# Designing a minibinder for a halobacterial universal stress protein

This site on a nucleotide-binding universal stress protein (UspA family) from Halobacteria posed a mixed chemical problem. A binder had to satisfy the backbone of an exposed strand edge, cover hydrophobic helix and loop surfaces, and accommodate the charges beside them.

Target sequence: MVVVAAVDRSDRAGRVITEAVALGGAFGEPVHVLHSMKRSTFVDLGVRTAEDGDPVTLDDVRAYGRKVAKDAMEAAGIDADDADGEGDDLPPIERVGLVGDPEEEIVKYAEREDARYIIVLGRKQSPTAKAIFGSVAQSVLLNAPCSVVAPPRALPE

Starting binder, 79 residues: GRRVLLFRYPRAPETGAEYIVKFPIPLVPGSPDDTISPEDLRALLREVRAAIRFVASRWAAAGLDPGNTEIRYEVRRVN

Modelled complex:
């Protein structure tokens, strides 16, 4: 089984990785860090790069997603090239680039890989408001075939 | 539709920050009543307890007393 963590290019991505690694370590599970490019974004890039004579491929997008995951790991203080045990006793971490709407692709990936947990962060919370879920987090919480952990965006220090 | 167990784990007293953990409830297929087998119930409760310990460890790592031990939960129906 695995822990699935979904990241984007936001400044929250490092926090997602930190929580996912803690969860994977606690449960003895590897971590799969996902990035999924929206289908509409892929189509638009395909059109624009075709006009330049070098259309973007699915493999290019998958590689880009693995780079987004790498950047998120580095934001969490983890060297992605040495993620399988650089003396810090980290769980194994795999980076995955996908194409499709994140709400759908995260859930499909978790089902395909028999995930034990998905990690998603909620949206920014105001000090006076209840915790609210972002659209991706809400969809994952309700539709995932497995358990989901939604950490707070920031822990108080 | 299927049902899920949604936990709102203890919040930090000063900020209201909380962990939310969702567990699918493995209902007996085809049952006219929402039935869970005793074996699946025990497995679900083990998972819930393990997640409680995990969240407690995350508060401790942040230097926080988990404080309020009251865990709020609800059962939700999903489509």
């Amino acid at each position: 089984m695995v822990v699935v963590a979904a990241v984007d290019r936001s400044d929250r991505a490092g926090r997602v990785i930190t929580e996912a690694v803690a969860l994977g370590g606690a449960f003895g599970e590897p971590v799969h860090v996902l990035h999924s490019m929206k289908r509409s974004t892929f189509v638009d890039l395909g059109v624009r790069t075709a006009e330049d004579g070098d259309p973007v491929t699915l493999d290019d997008v998958r590689a880009y997603g693995r780079k987004v995951a790498k950047d998120a790991m580095e934001a969490a203080g983890i060297d992605a090239d040495d993620a399988d045990g650089e003396g810090d006793d980290l769980p194994p971490i795999e980076r995955v680039g996908l194409v499709g709407d994140p709400e759908e692709e995260i859930v499909k990936y978790a089902e395909r890989e028999d995930a034990r947990y998905i990690i998603v962060l909620g949206r920014k919370q105001s000090p006076t408001a209840k915790a609210i879920f972002g659209s991706v987090a809400q969809s994952v919480l309700l539709n995932a075939p497995c358990s989901v952990v939604a950490p707070p965006r920031a822990l108080p220090e | 539709g299927r049902r899920v167990l949604l936990f709102r784990y203890p919040r930090a007293p000063e900020t209201g920050a909380e962990y939310i953990v969702k567990f699918p409830i493995p209902l007996v297929p085809g049952s006219p009543d929402d039935t869970i087998s005793p074996e699946d119930l025990r497995a679900l409760l083990r998972e819930v307890r393990a997640a409680i310990r995990f969240v407690a460890s995350r508060w401790a790592a942040a230097g926080l007393d988990p404080g309020n031990t009251e865990i709020r939960y609800e059962v939700r129906r999903v489509n």

All structures were computed, and each binding change reflects how a prediction model rated the interface, not a measurement.

Initially, the binder's second strand paired with target Val148 and Ala150, while its helix lay against target Ala22, Leu23, Ala26 and Phe27. Below, residues belong to the binder unless marked as the target's.

## 1. R49A

R49A was predicted to leave binding about the same as in the starting design and was not kept. Neither arginine nor alanine made a lasting target contact from this helix position.

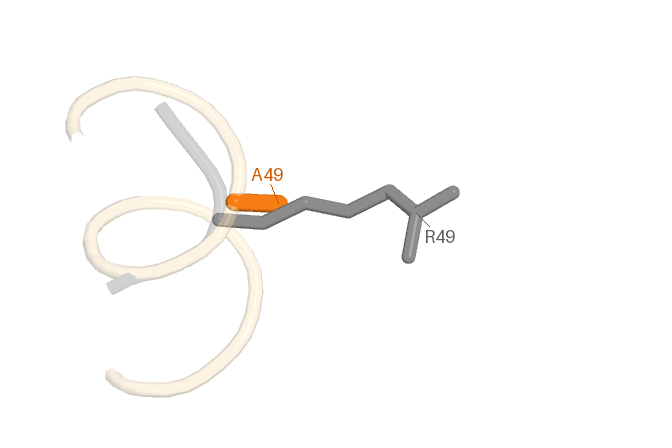
R49A is shown with the old side chain gray and the new one orange; target residues, blue elsewhere, are too distant to appear. Throughout, dashed lines are the polar contacts of just the one model drawn; the text goes by what most predictions agree on, which may be fewer bonds.

## 2. R2W+E18R+E47Y

Together, R2W+E18R+E47Y were predicted to weaken binding greatly. Arg2, in the first strand, had hydrogen-bonded to the backbone of target Leu142, while Glu18, in the second, only grazed the target. Helix residue Glu47 had formed a salt bridge with target Arg116 and a hydrogen bond with target Tyr117. Losing polar links may have mattered, but the candidate could not be placed reliably.

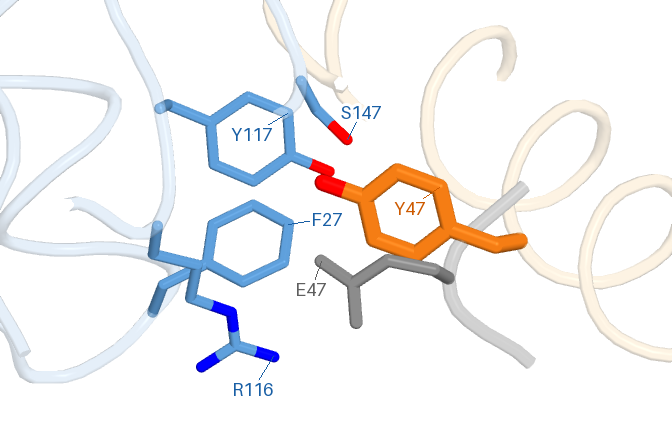
E47Y is overlaid on the earlier pose beside target Phe27, Arg116, Tyr117 and Ser147.

## 3. R58P

Predicted binding fell sharply with R58P, leaving no dependable pose. Arg58 had paired with target Glu19 and rested against target Ala22. Proline removed the charge and probably also distorted the binder's helix.

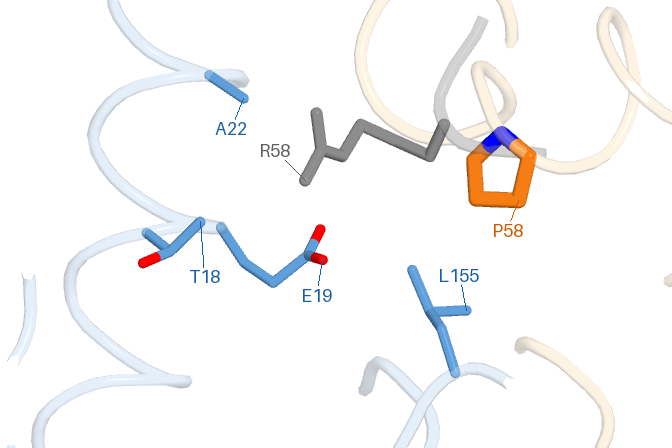
R58P is overlaid on the earlier pose near target Glu19 and Ala22.

## 4. F23H+D40N+W59Y

F23H+D40N+W59Y was predicted to strengthen binding and became the running best. On the second strand, His23 hydrogen-bonded to target Ser147, which phenylalanine had only brushed. In the helix, Tyr59 settled against target Leu155, which tryptophan had scarcely reached, while position 40 stayed out of steady contact. Ile20 also gained contact with target Arg123. No single replacement could be credited.

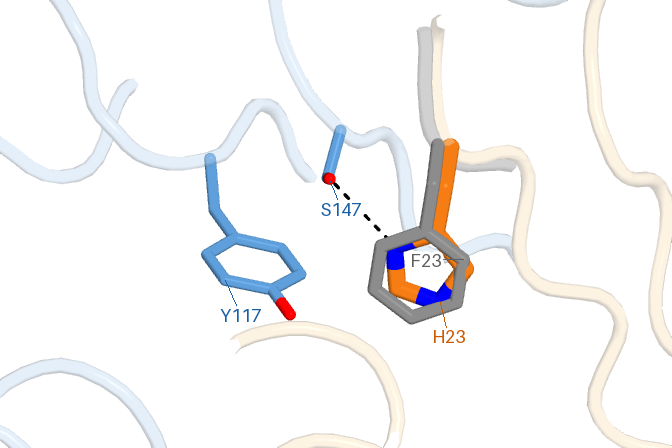
F23H is shown with target Tyr117 and Ser147.

## 5. T15L+I20E+E47M

Against candidate 4, T15L+I20E+E47M was predicted to weaken binding severely, and its placement was uncertain. Loop residue Thr15 had touched target Pro156, and Ile20 had lain against target Arg123 and Phe133. A carboxylate beside that aromatic ring could be costly, as could methionine's inability to keep the salt bridge to target Arg116.

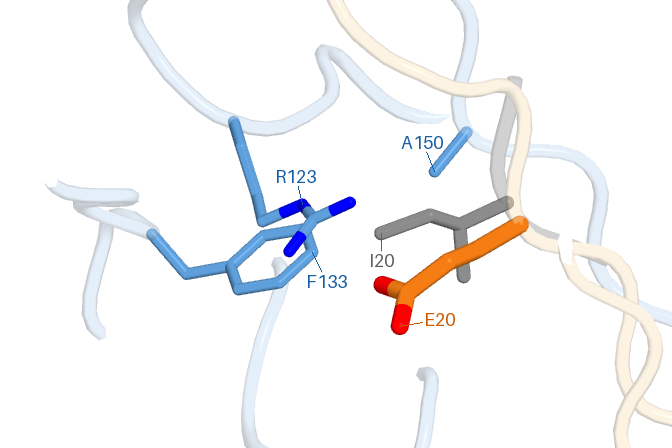
I20E is shown with target Arg123, Phe133 and Ala150.

## 6. E18Y+Y19H+P24W

E18Y+Y19H+P24W brought a large predicted loss of binding. In the running best, Glu18 formed a salt bridge with target Arg123, and Pro24 sat against target Cys146 and Ser147. Tyr19 hydrogen-bonded to target Glu19 and nestled against target Val149, Pro151 and Pro152. With no trustworthy new pose, the effects of these second-strand changes could not be traced.

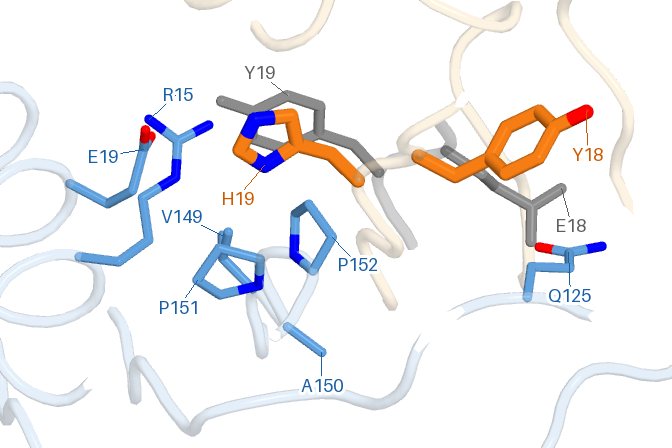
Y19H and E18Y appear with target Glu19, Gln125, Pro151 and Pro152.

## 7. G16H+Y19N+I20W

Binding was predicted to be far weaker with G16H+Y19N+I20W, and no convincing complex emerged. Loop residue Gly16 had only skimmed target Gln125. Asparagine probably could not fill the space left by Tyr19, and tryptophan may have crowded the strand pairing near target Phe133.

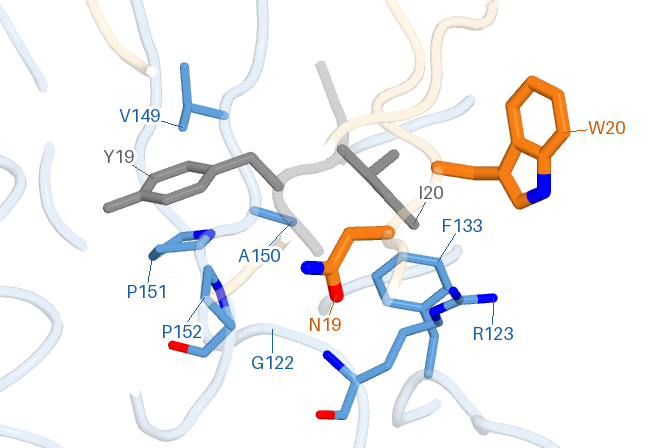
Y19N and I20W are overlaid on the earlier pose near target Arg123, Phe133 and Pro151.

## 8. H23F

The reversion H23F left predicted binding essentially unchanged, and His23 stayed. Phenylalanine gave up the hydrogen bond to target Ser147, suggesting that this bond alone did not explain the gain in candidate 4.

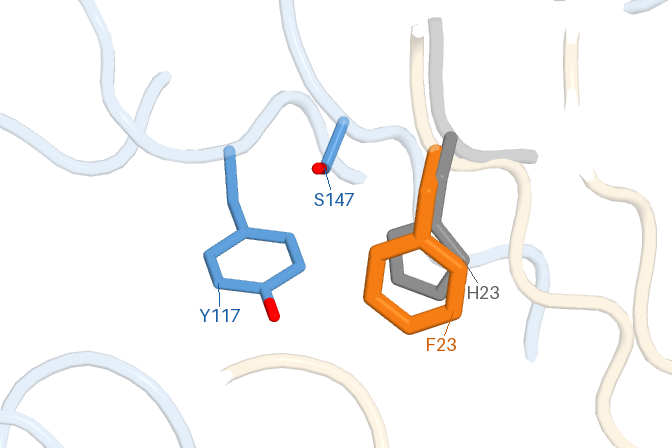
H23F is shown with target Tyr117 and Ser147.

## 9. K22Y+P24V+R58M

K22Y+P24V+R58M was predicted to weaken binding greatly, with the pose unresolved. From the second strand, Lys22 had hydrogen-bonded to the backbone of target Leu141, Ala144 and Cys146, an arrangement that a rigid ring might fit poorly. Valine also replaced the proline against target Cys146, and methionine removed the charge facing target Glu19.

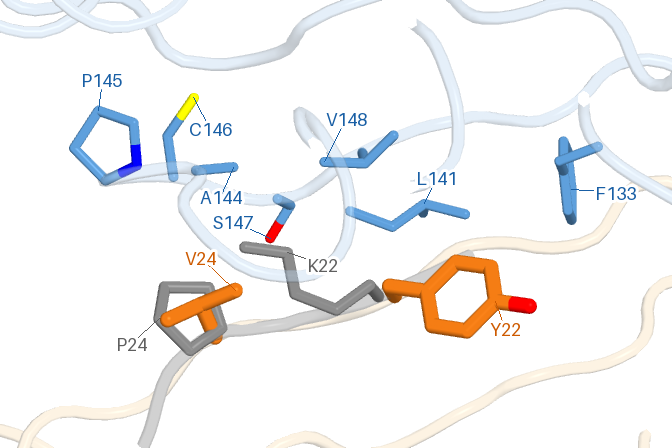
K22Y and P24V appear with target Leu141, Ala144, Cys146 and Ser147.

## 10. H23L+P24Q+A62S

A steep drop in predicted binding followed H23L+P24Q+A62S. Leucine could not reproduce the hydrogen bond to target Ser147, while polar side chains replaced Pro24, against target Cys146, and helix residue Ala62, against target Leu155. Any of these could have contributed, and the new contacts were too uncertain to interpret.

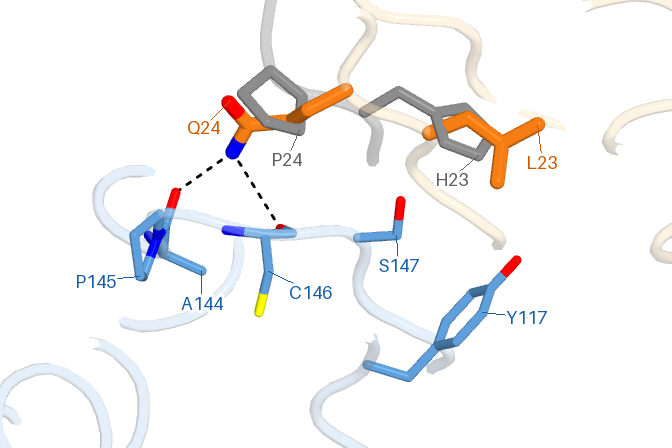
P24Q and H23L appear with target Tyr117, Cys146 and Ser147.

## 11. E18F

E18F was predicted to weaken binding. Phenylalanine leaned on target Gln125 and made a backbone hydrogen bond to it, but the salt bridge to target Arg123 disappeared, as did Ile20's contact with that arginine. The charge pair was apparently worth more than the new packing.

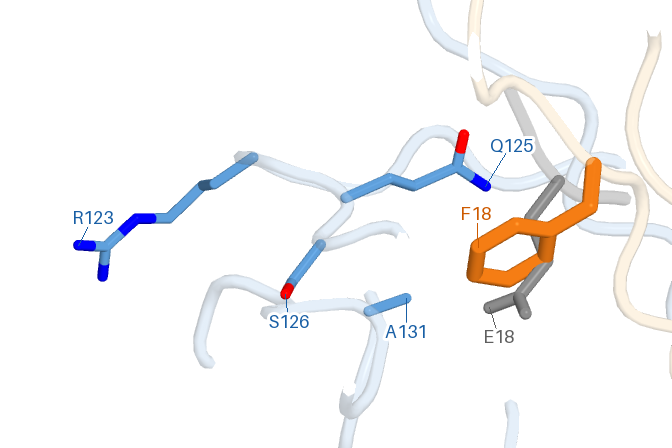
E18F is shown with target Arg123 and Gln125.

## 12. Y59F

With Y59F, predicted binding weakened. Either ring lay against target Leu155, and no target hydrogen bond was seen for the tyrosine hydroxyl, so the local contacts did not explain the loss.

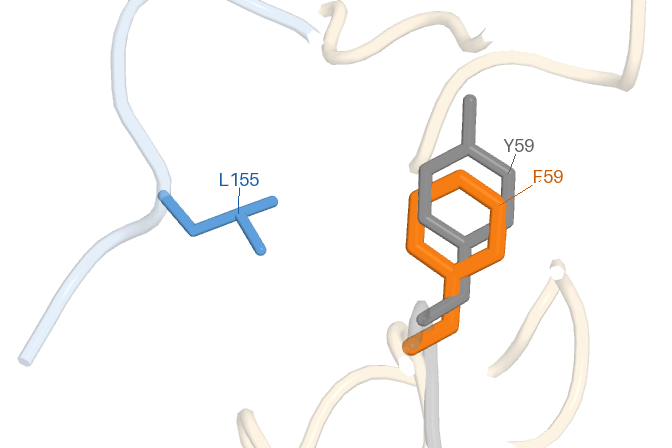
Y59F is shown with target Leu155.

## 13. H23Y

H23Y was predicted to weaken binding sharply. Tyrosine lost the hydrogen bond to target Ser147 and made only glancing contact there and with target Tyr117. Phenylalanine had lost the same bond harmlessly, so the added hydroxyl may have been hard to accommodate.

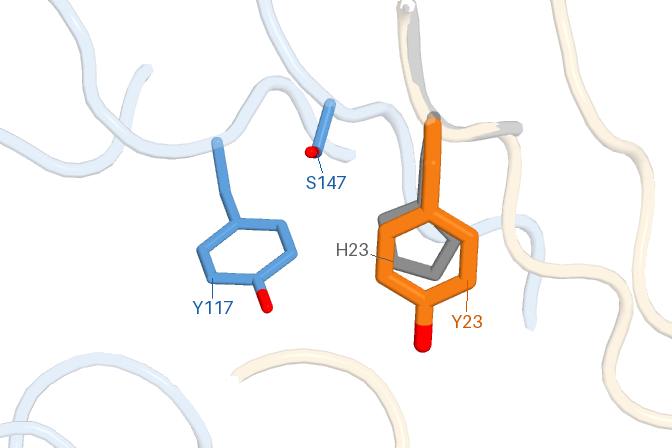
H23Y is shown with target Tyr117 and Ser147.

## 14. I20V

Predicted binding strengthened with I20V, which was carried into the running best. Valine kept the backbone hydrogen bond with target Ala150 and the contact with target Phe133, but no longer reached target Arg123. A smaller branched side chain may have eased strand pairing, though no new contact accounted for the gain.

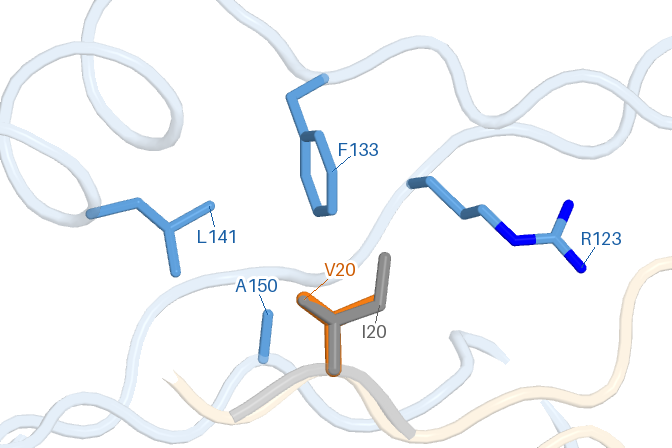
I20V is shown with target Arg123, Phe133 and Ala150.

## 15. E47L

Compared with candidate 14, E47L was predicted to weaken binding. Leucine hardly engaged the target and lost the salt bridge to target Arg116 and the hydrogen bonding to target Tyr117. This patch appeared to prefer a carboxylate to a hydrocarbon of similar size.

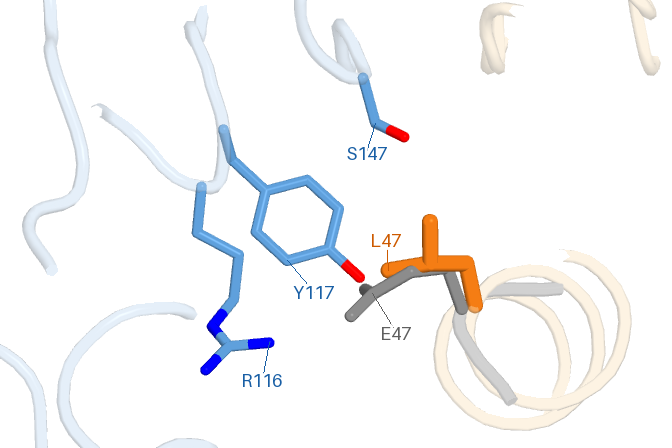
E47L is shown with target Arg116, Tyr117 and Ser147.

## 16. R58K

R58K made little difference to predicted binding and was not adopted. Lysine preserved the salt bridge to target Glu19 while losing contact with target Ala22, suggesting that the charge mattered more than that packing.

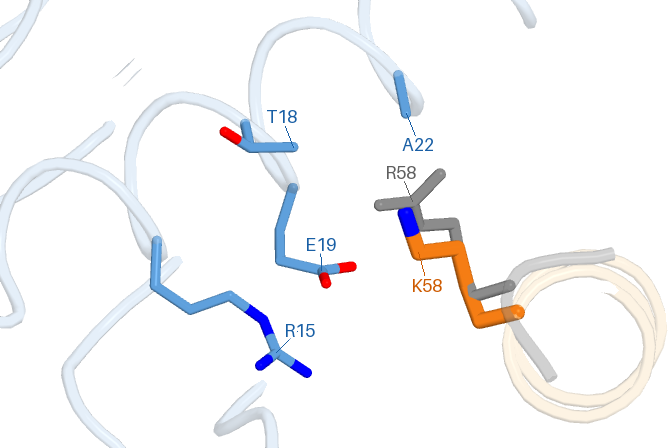
R58K is shown with target Arg15, Glu19 and Ala22.

## 17. Y19H

On its own, Y19H was predicted to weaken binding drastically, and the binder had no reliable placement. The shorter, more polar histidine probably could not reach target Glu19 while also covering target Pro151 and Pro152. Losing Tyr19 might therefore have sufficed to undermine candidates 6 and 7.

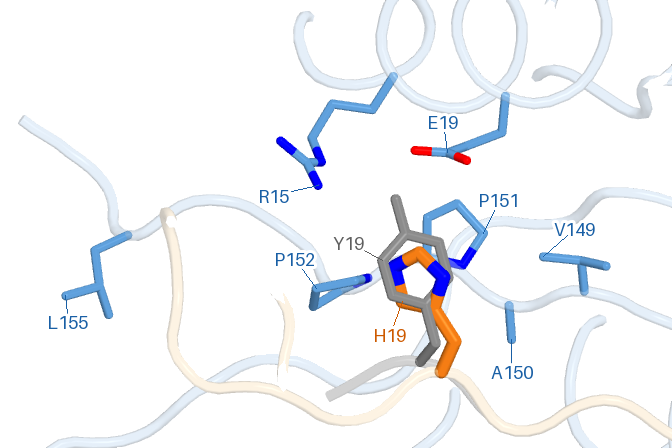
Y19H is shown with target Glu19, Val149, Pro151 and Pro152.

## 18. R58Y

R58Y gave much weaker predicted binding and no credible pose. Tyrosine, unlike lysine, could not retain the salt bridge to target Glu19, which supported a need for positive charge here.

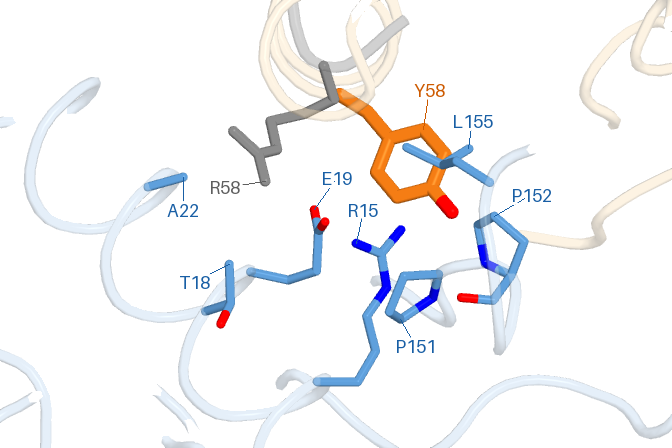
R58Y is overlaid on the earlier pose near target Arg15, Glu19 and Ala22.

## 19. K22Q

K22Q was predicted to strengthen binding and was kept. Glutamine retained the strand pairing with target Val148 and the hydrogen bond to the backbone of target Leu141, but dropped those to target Ala144 and Cys146. Arg2 now bonded to the backbone of target Ala144, and His23 and Glu47 rested against target Tyr117. Removing lysine's charge may have let Arg2 approach that loop.

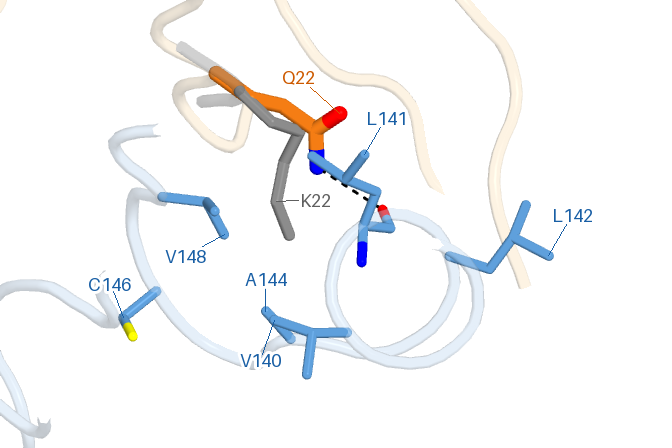
K22Q is shown with target Leu141, Ala144, Cys146 and Val148.

## The final design and what the target wants

Candidate 19 was the overall best. It carried I20V+K22Q+F23H+D40N+W59Y and was predicted to bind far more strongly than the start, with a confidently modelled interface.

Final sequence: GRRVLLFRYPRAPETGAEYVVQHPIPLVPGSPDDTISPENLRALLREVRAAIRFVASRYAAAGLDPGNTEIRYEVRRVN

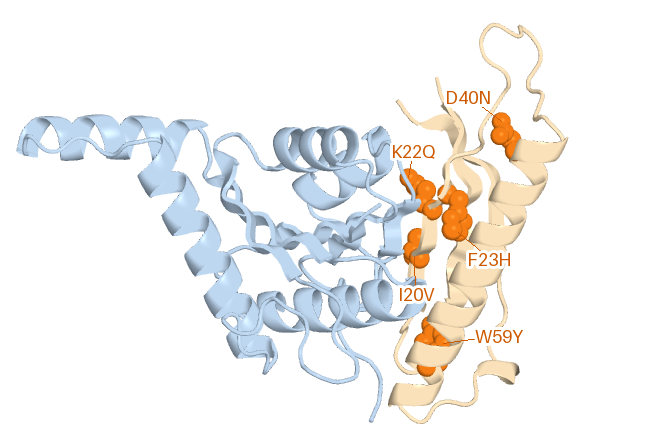
The final complex shows the target in pale blue and the binder in pale orange, with side chains changed from the start as orange spheres.

The predictions favored a binder strand paired with target Val148 and Ala150. Along it, they preferred tyrosine at 19 to span target Glu19 and the nearby prolines, compact valine at 20, and neutral, hydrogen-bonding glutamine at 22. Glutamate outperformed phenylalanine at 18, and position 23 accepted histidine or phenylalanine. Pro24 was only replaced in combinations, so its own importance remained uncertain.

On the helix, the predictions favored complementary charges around the hydrophobic contacts of Ala50 and Phe54, which went untested: glutamate at 47 for target Arg116, and arginine or lysine at 58 for target Glu19. Tyrosine did better than phenylalanine at 59. The changes to avoid were shrinking Tyr19, placing tyrosine at 23, and removing the charge at 47 or 58.